The starting design was an antibody Fv with no settled predicted pose on its target, beta-L-arabinobiosidase (hypBA2) from Bifidobacterium longum subsp. longum.

The target sequence, possibly a single domain: TNVDSASKSTTNVAKDADVTGTTYAEKDTNYPAKNAVDGKTVMESFWGTKGSENKTDTLNIKFKDGKQKIDDIRLYFYQSSSSQTISGYAEPANYKLEYQKDDGTWAPIADQVRTPNYAGANYNRIQFTPVETTTIRVTFTPQAGMAVGVKEIEAYNT

The starting design: VH: QVQLVQSGAEVKKPGASVKVSCKAFGYTFTGHYLHWVRQAPGQGLEWVGWINPNSGDTNYAQKFQGRVTMTRDTSISTAYMELSRLRSDDTAVYYCARVRWGYDAFDIWGQGTMVTVSS VL: DIQMTQSPSSVSASVGDRVTIACRASQSISSYLNWYQQRPGKAPQLLIYAASSLQSGVPSRFSGSGSGTDFTLTINSLQPEDFATYYCQQSYWTPWTFGGGTKLEIK

Folding the sequences together gives this model.
Amino acid sequence: TNVDSASKSTTNVAKDADVTGTTYAEKDTNYPAKNAVDGKTVMESFWGTKGSENKTDTLNIKFKDGKQKIDDIRLYFYQSSSSQTISGYAEPANYKLEYQKDDGTWAPIADQVRTPNYAGANYNRIQFTPVETTTIRVTFTPQAGMAVGVKEIEAYNT
Amino acid sequence: QVQLVQSGAEVKKPGASVKVSCKAFGYTFTGHYLHWVRQAPGQGLEWVGWINPNSGDTNYAQKFQGRVTMTRDTSISTAYMELSRLRSDDTAVYYCARVRWGYDAFDIWGQGTMVTVSS
Amino acid sequence: DIQMTQSPSSVSASVGDRVTIACRASQSISSYLNWYQQRPGKAPQLLIYAASSLQSGVPSRFSGSGSGTDFTLTINSLQPEDFATYYCQQSYWTPWTFGGGTKLEIK
Repeated sequence: TNVDSASKSTTNVAKDADVTGTTYAEKDTNYPAKNAVDGKTVMESFWGTKGSENKTDTLNIKFKDGKQKIDDIRLYFYQSSSSQTISGYAEPANYKLEYQKDDGTWAPIADQVRTPNYAGANYNRIQFTPVETTTIRVTFTPQAGMAVGVKEIEAYNT
Repeated sequence: QVQLVQSGAEVKKPGASVKVSCKAFGYTFTGHYLHWVRQAPGQGLEWVGWINPNSGDTNYAQKFQGRVTMTRDTSISTAYMELSRLRSDDTAVYYCARVRWGYDAFDIWGQGTMVTVSS
Repeated sequence: DIQMTQSPSSVSASVGDRVTIACRASQSISSYLNWYQQRPGKAPQLLIYAASSLQSGVPSRFSGSGSGTDFTLTINSLQPEDFATYYCQQSYWTPWTFGGGTKLEIK
């Protein structure tokens, strides 16, 4: 068939992705990177950067089914609350989204529409001009004195 | 027309404070971070910090920590930078600038506010 | 902090010349490298974002290249309005930092 039959899917292509390229200090072994792609957005299942000596930490998501067309990323952050607080975690001050080009170099995902337009405590939807890639990465700048927890990252072709 | 319009020039004595305003036009004020950048006469550009106008969260360069306060009033789409305990080496043009998500670049700059600190 | 080293600090050139300005980061900044033009007495204006993408309204004689630590701004066929100071700037992490600038002067 032609390009018009290219897969459009409500399937989260980041689920069970290879996260071994993720960079962070591995001090918080209770909250490994795989928790960000396990399909669960509950408070107990998140990737945590507590104990990291890095100024930023990067979550690397290599899609299990190879190259995908995506235009929609959803990020779910761990948020400290009055009902449950794991000490030292809060949503990031900022996050950067990149995709890997065919030549192996990284490029920012351009023309993003973020809902909300800041790092929201739980759900963040980022829509953009479609890219075709095998791998995305997200680099987080924490709030002062805090670490970042990512409950889930999802990627779609909508 | 998208623009950032800053308050007028200020002359201050050492030890005083200055508060510079930056009013946004033509875009959703809370939809973009605002940064402050300064430039001493004949010198390069120096980053001071940012404010998220939606939440009020800030981040300051370590050099200014303890002397700078960035605030905003969302009802009038205006950001402010206050620098205290001024010294002669704070003499500079102070710019506000808008950041656009994705490529994280300063796509709109205010016209600048000259702050002169002299005895 | 990420240091941005910009060279040359000044260059004399004639209308019609090709000029190349280099910018080096002290550590990888991916493609988060921006270029600004500042005319005397004016605020800086964005020329290039994401290392190589032209900002809307910028003439095609401007181009950017590089990734990681080494970046280049090229101006083909200089025009009289291009005589200004140029700054590179990294936006990878805070504090966001600028190169020292390159003053482009008419010969």

Every structure and outcome here was inferred by computation, and none was measured. I'll mark the antibody's heavy and light chain residues HC and LC, numbering sequentially along each chain. The parent means the best design so far.

## Mutant 1: LC S30N, W93Y

Versus the parent, the mutant with LC S30N and W93Y was predicted to be an equally poor binder. A longer polar side chain in CDR-L1 and a smaller aromatic in CDR-L3 left it without a reliable pose, so neither was kept.

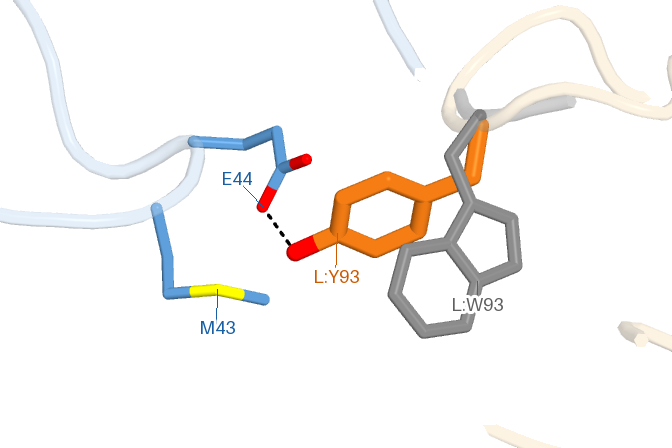
LC W93Y near target Met43 and Glu44, with the parent overlaid on the new pose (old side chain gray, new orange, target blue). These views use one predicted model apiece and draw its polar contacts as dashes; the text goes by what most predictions agree on, which may be fewer bonds.

## Mutant 2: LC Y32K, S91E

In comparison to the parent, the binder carrying LC Y32K and S91E showed no change in predicted affinity. Adding opposite charges to two loops produced no dependable interface, and the parent stayed.

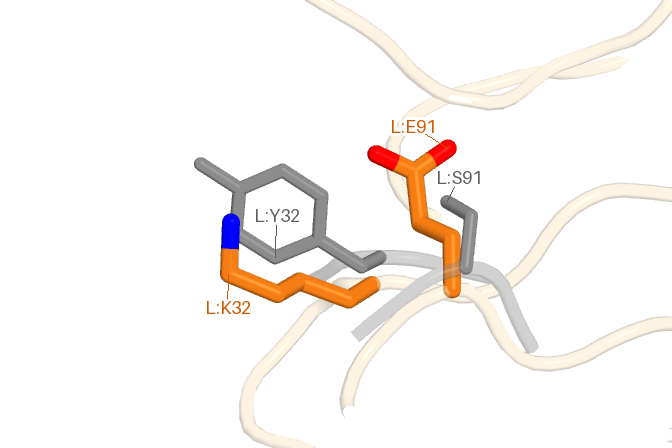
LC Y32K and S91E, with the parent overlaid on the new pose and no target residue close enough to draw.

## Mutant 3: HC N52D, LC W93Y

With HC N52D and LC W93Y in place, the modelled binder appeared just as poor as the parent. CDR-H2 traded an amide for a carboxylate, but the antibody's placement remained uncertain. Both replacements were dropped.

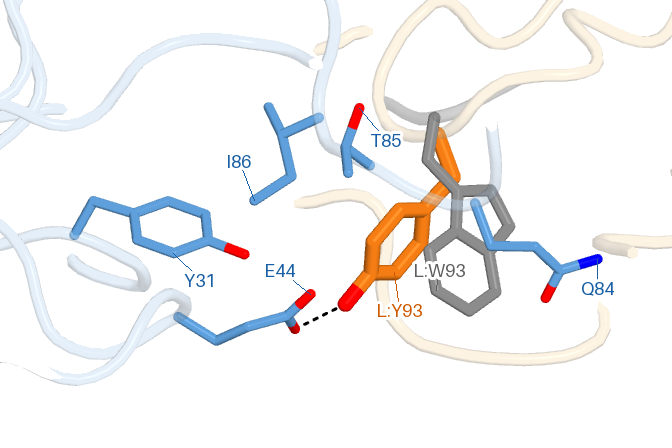
LC W93Y near target Tyr31, Glu44, Gln84, Thr85 and Ile86, with the parent overlaid on the new pose.

## Mutant 4: HC N54D, LC W93Y

By the model's reckoning, HC N54D with LC W93Y bound as poorly as the parent. A negative charge two positions further along CDR-H2 gave no trustworthy contacts either, and nothing carried forward.

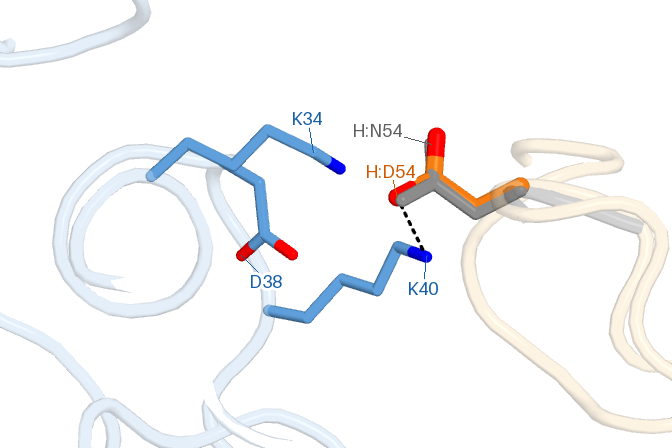
HC N54D near target Lys34, Asp38 and Lys40, with the parent overlaid on the new pose.

## Mutant 5: LC S31T, W93Y

Versus the parent, the LC S31T and W93Y mutant was expected to bind no better. Threonine added a methyl group to CDR-L1, the pose stayed unresolved, and the starting design remained the parent.

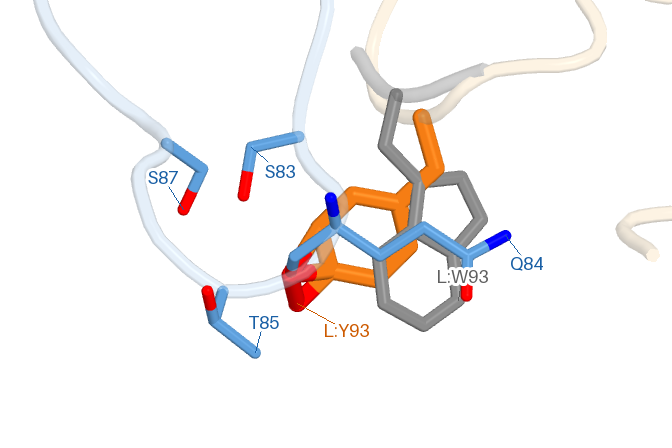
LC W93Y near target Ser83, Gln84, Thr85 and Ser87, with the parent overlaid on the new pose.

## Mutant 6: LC Y32W

Compared with the parent, the binder carrying LC Y32W showed a large gain in predicted affinity. A definite pose emerged, with LC Trp32 lying against target Lys96, Glu98 and Pro108 and hydrogen bonding to that glutamate. Proline rings and lysine's carbon chain make good partners for an aromatic face, so the broader indole may have anchored an otherwise marginal interface. This became the parent.

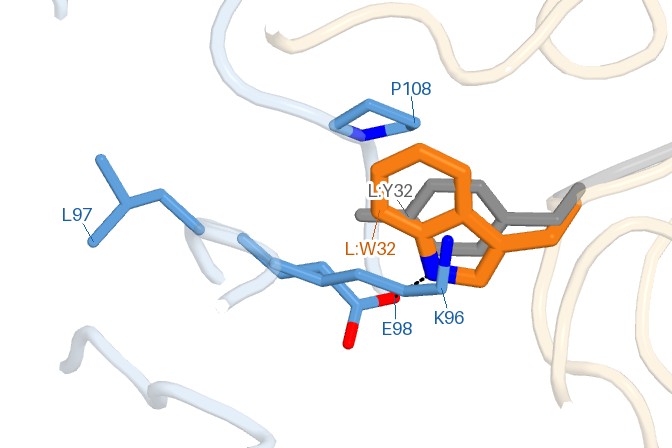
LC Y32W beside target Lys96, Leu97, Glu98 and Pro108.

## Mutant 7: HC D57Y, LC W32Y, W93Y

With HC D57Y and LC W32Y and W93Y in place, the modelled binder roughly matched the parent, which stayed. LC Tyr32 kept the packing but lost the bond to target Glu98. LC Trp93 had rested on target Lys55 and Thr56, whereas tyrosine only grazed the latter. HC Asp57 had brushed target Gln143, but tyrosine packed against it and target Ala93, and bonded to the target Ala144 backbone. Gains and losses may have cancelled.

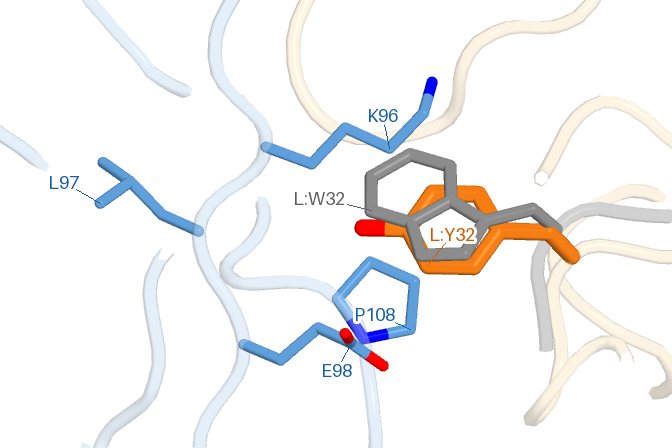
LC W32Y beside target Lys96, Leu97, Glu98 and Pro108.

## Mutant 8: HC N54M, G102S, LC S31L

By the model's reckoning, HC N54M and G102S with LC S31L made a far weaker binder than the parent. HC Asn54 had packed against target Tyr118, HC Gly102 had skimmed target Ile109, Gln112 and Arg114, and LC Ser31 had contacted target Pro108 and bonded to the target Trp106 backbone. Now there was no reliable pose. Crowding or the lost hydroxyl could explain it, and all three were discarded.

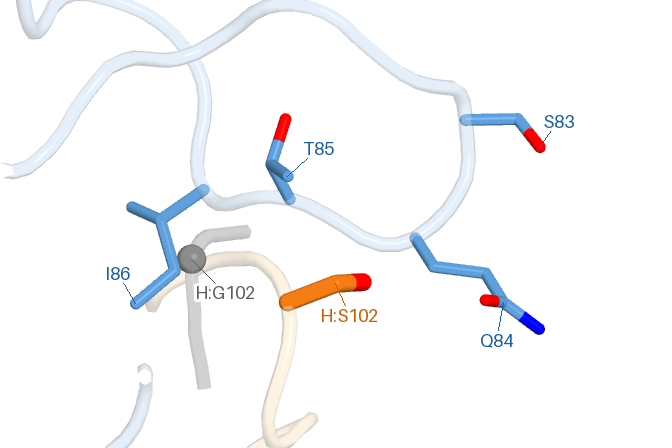
HC G102S near target Ser83, Gln84, Thr85 and Ile86, with the parent overlaid on the new pose.

## Mutant 9: LC W32Y, Y92W, W93Y

Versus the parent, the mutant with LC W32Y, Y92W and W93Y was predicted to be the stronger binder. LC Tyr92 had scarcely reached target Lys96, while tryptophan spread across target Lys96, Glu98 and Thr139. LC Tyr32 and Tyr93 preserved their predecessors' packing, though the former lost its hydrogen bond. The wider contact at LC 92 plausibly outweighed that loss, although it was not tested alone. All three entered the new parent.

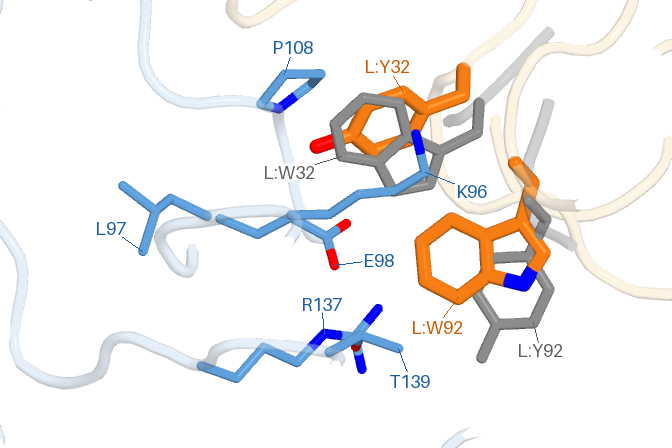
LC W32Y and Y92W beside target Lys96, Glu98, Pro108, Arg137 and Thr139.

## Mutant 10: LC A50G, S53T, W92Y

In comparison to the parent, the binder carrying LC A50G, S53T and W92Y showed a large loss of predicted affinity. LC Ala50 had leaned on target Pro108, LC Trp92 had covered target Lys96, Glu98 and Thr139, and LC Ser53 had no regular partner. Trimming two packing side chains may be why the pose became uncertain. The parent stayed.

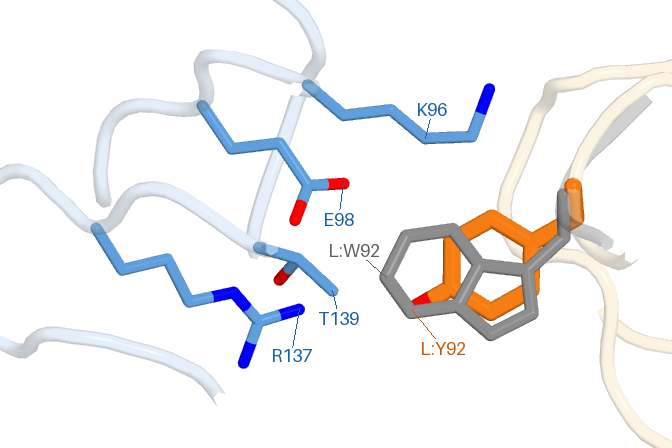
LC W92Y beside target Lys96, Glu98, Arg137 and Thr139.

## Mutant 11: LC W92Y, T94F

With LC W92Y and T94F in place, the modelled binder underperformed the parent and was dropped. LC Tyr92 held target Lys96 but lost Glu98 and Thr139, and LC Tyr93 left target Lys55. Neither threonine nor phenylalanine at LC 94 made lasting contact, so the added ring apparently offered no compensation.

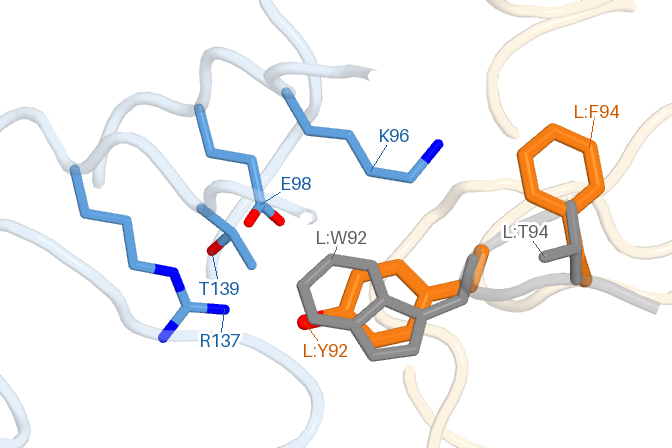
LC W92Y and T94F with target Lys96, Glu98, Arg137 and Thr139.

## Mutant 12: HC D57G, LC W92Y

By the model's reckoning, HC D57G with LC W92Y was probably weaker than the parent, which stayed. HC 57 had no consistent partner before or after. Tyrosine at LC 92 again reached only target Lys96, and LC Tyr93 lost its packing on target Lys55 and Thr56, suggesting a looser CDR-L3.

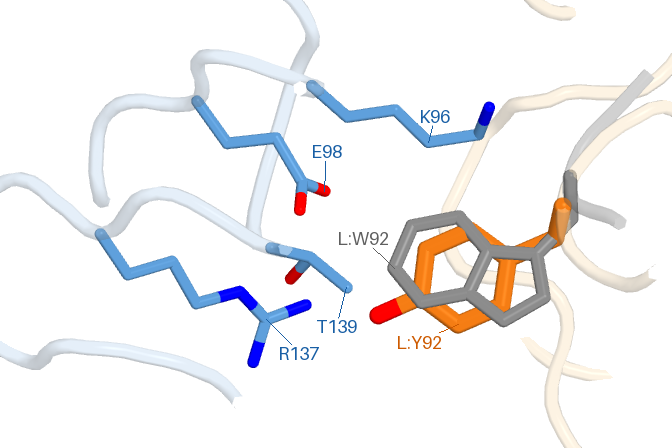
LC W92Y beside target Lys96, Glu98, Arg137 and Thr139.

## Mutant 13: HC H32Y, W101Y

Versus the parent, the HC H32Y and W101Y mutant was computed to be the stronger binder. HC Tyr32 reached target Asn117, where histidine had made no stable contact. HC Tyr101 kept target Arg114 and Asn117 and added Tyr118, which also gained hydrogen bonds from HC Asn52 and the HC Thr30 backbone.

The salt bridge from HC Arg100 to target Asp111 disappeared, as did the bond from LC Ser31 to target Trp106. A closer fit around the target's Asn117 and Tyr118 loop seemingly repaid those losses, and both replacements carried forward.

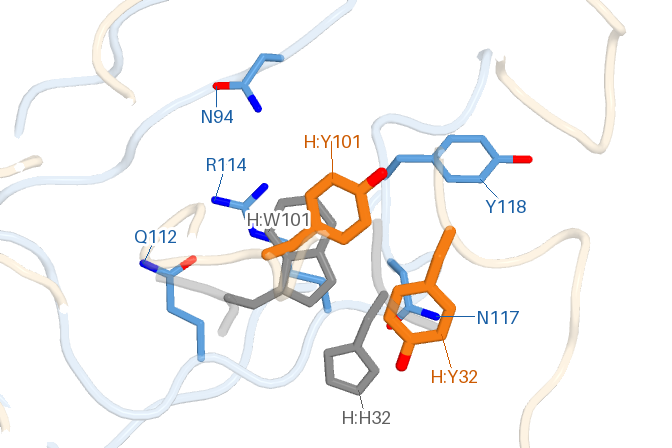
HC W101Y and H32Y beside target Asn94, Gln112, Arg114, Asn117 and Tyr118.

## Mutant 14: HC Y101W, LC W92Y

Compared with the parent, the binder carrying HC Y101W and LC W92Y showed a steep fall in predicted affinity. HC Trp101 added contact with target Asn94 and a bond to the target Asn117 backbone, while HC Tyr33 swapped packing on target Tyr118 for a bond to the target Ala93 backbone.

However, HC Thr30 and Gly31 lost their backbone bonds to target Tyr118 and Asn117, and LC 92 went from covering target Lys96 and Thr139 to grazing the lysine. Both chains may have suffered, and the parent stayed.

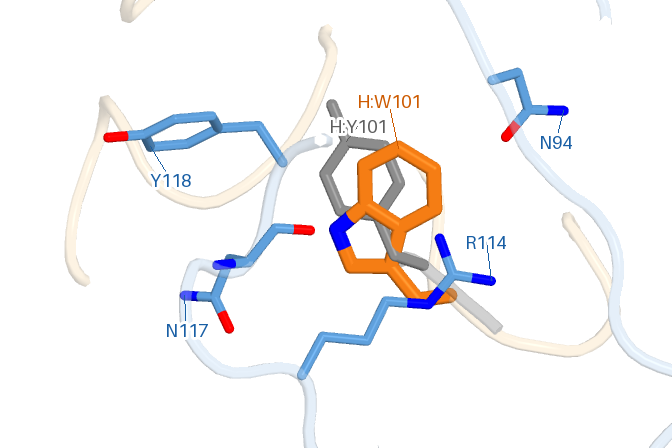
HC Y101W beside target Asn94, Arg114, Asn117 and Tyr118.

## Mutant 15: LC T94Y

With LC T94Y in place, the binder was predicted to underperform the parent and was not kept. Threonine had brushed target Thr141, and tyrosine merely brushed target Ala93 and Asn94. LC Tyr93 lost target Lys55, and target Tyr118 exchanged bonds with HC Thr30 and Asn52 for bonding and packing with HC Asn54. Although HC Tyr103 gained a bond to target Asp111, the extra bulk may have nudged the interface into a poorer fit.

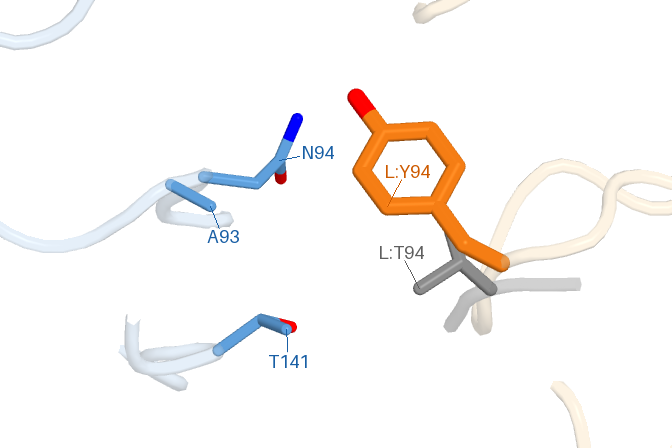
LC T94Y beside target Ala93, Asn94 and Thr141.

## Mutant 16: HC Y32H, LC W92Y

By the model's reckoning, HC Y32H with LC W92Y bound far more weakly than the parent, which stayed. HC Tyr32 had rested on target Asn117, and LC Trp92 on target Lys96 and Thr139. Shrinking both left no dependable pose, perhaps because each chain lost a support.

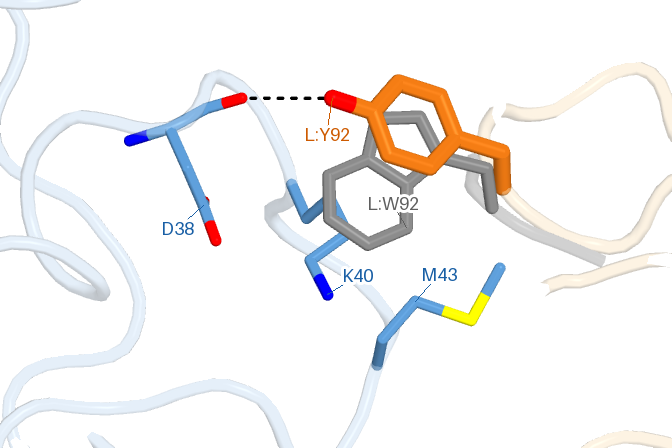
LC W92Y near target Asp38, Lys40 and Met43, with the parent overlaid on the new pose.

## Mutant 17: HC Y101H

Versus the parent, HC Y101H was probably the weaker binder in the prediction, and it was dropped. Histidine kept target Asn117 and bonded to the target Arg114 backbone, but gave up packing on target Arg114 and Tyr118. HC Tyr33 and Asn54 gained hydrogen bonds, while HC Thr30 and Asn52 lost theirs to target Tyr118 and HC Tyr32 left target Asn117. The smaller ring may have supported this loop less well.

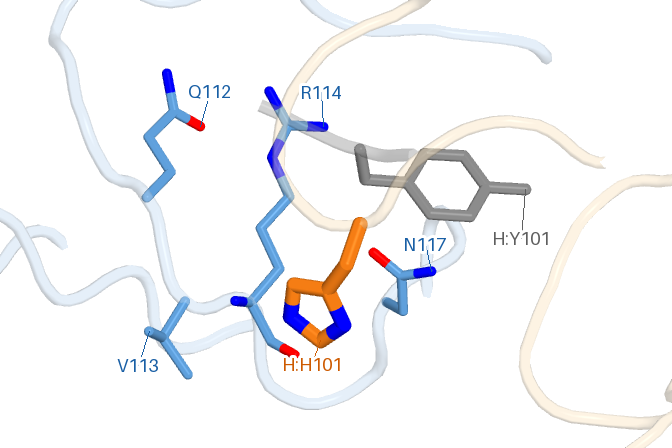
HC Y101H near target Gln112, Val113, Arg114 and Asn117, with the parent overlaid on the new pose.

## Mutant 18: LC W96Y

In comparison to the parent, the binder carrying LC W96Y showed a gain in predicted affinity. Tryptophan had hardly met target Asn94, whereas tyrosine hydrogen bonded to it, a natural pairing of hydroxyl and amide. HC Tyr101 lost target Arg114, but HC Tyr103 gained packing on target Gln112 and bonds to the backbone of target Ile109 and Gln112. The slimmer ring may have let CDR-H3 settle, and it was kept.

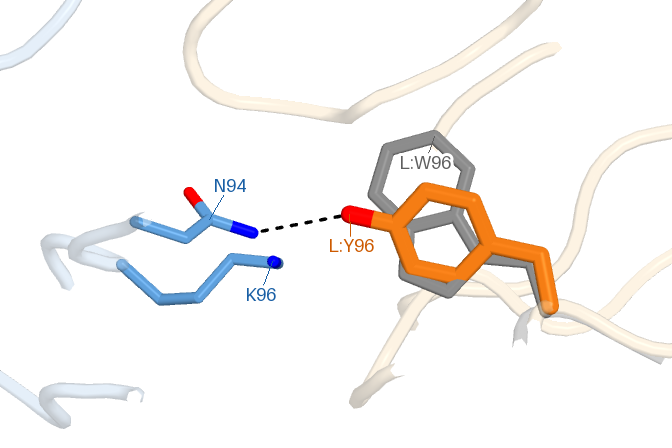
LC W96Y beside target Asn94 and Lys96.

## What the predictions favored

Mutant 18 was the best design, with far stronger predicted binding than the start and a confidently modelled interface. It carried HC H32Y and W101Y with LC Y92W, W93Y and W96Y.

Its sequence: VH: QVQLVQSGAEVKKPGASVKVSCKAFGYTFTGYYLHWVRQAPGQGLEWVGWINPNSGDTNYAQKFQGRVTMTRDTSISTAYMELSRLRSDDTAVYYCARVRYGYDAFDIWGQGTMVTVSS VL: DIQMTQSPSSVSASVGDRVTIACRASQSISSYLNWYQQRPGKAPQLLIYAASSLQSGVPSRFSGSGSGTDFTLTINSLQPEDFATYYCQQSWYTPYTFGGGTKLEIK

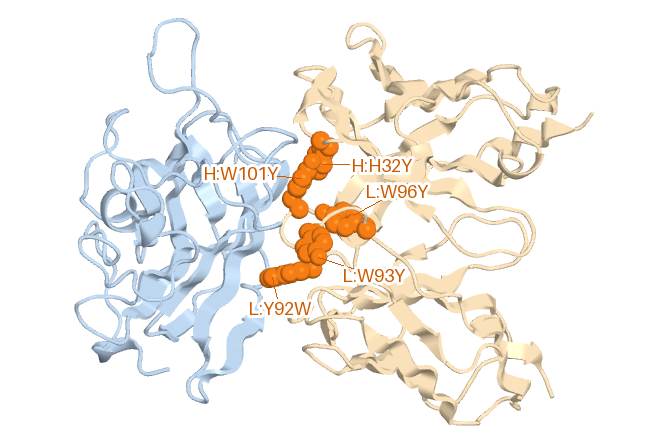
The final complex, with the target pale blue, the binder pale orange and side chains differing from the start as orange spheres.

So what did this target want? On its strands, the predictions favored aromatic cover: tyrosine or tryptophan at LC 32 over target Lys96, Glu98 and Pro108, and tryptophan at LC 92 over target Lys96 and Thr139. Polar partners completed the patch. HC Asp104 formed a salt bridge with target Lys96 and joined LC Tyr96 in bonding to target Asn94, while LC Ser30 bonded to target Glu98.

On the loops, they favored tyrosines. HC Tyr32, Tyr33 and Tyr101 gathered around target Asn117 and Tyr118, backed by hydrogen bonds from HC Thr30, Gly31 and Asn52. HC Tyr103 held the backbone of target Ile109, Asp111 and Gln112, and LC Tyr93 covered target Lys55 and Thr56.

They argued against a bulky ring at LC 94 and probably histidine at HC 101. Returning LC 92 to tyrosine repeatedly accompanied weaker predicted binding, though always alongside other replacements, and enlarging HC 54, HC 102 and LC 31 together cost the pose. Overall, the predictions favored rings sized to their own patch that left the surrounding hydrogen bonds well placed.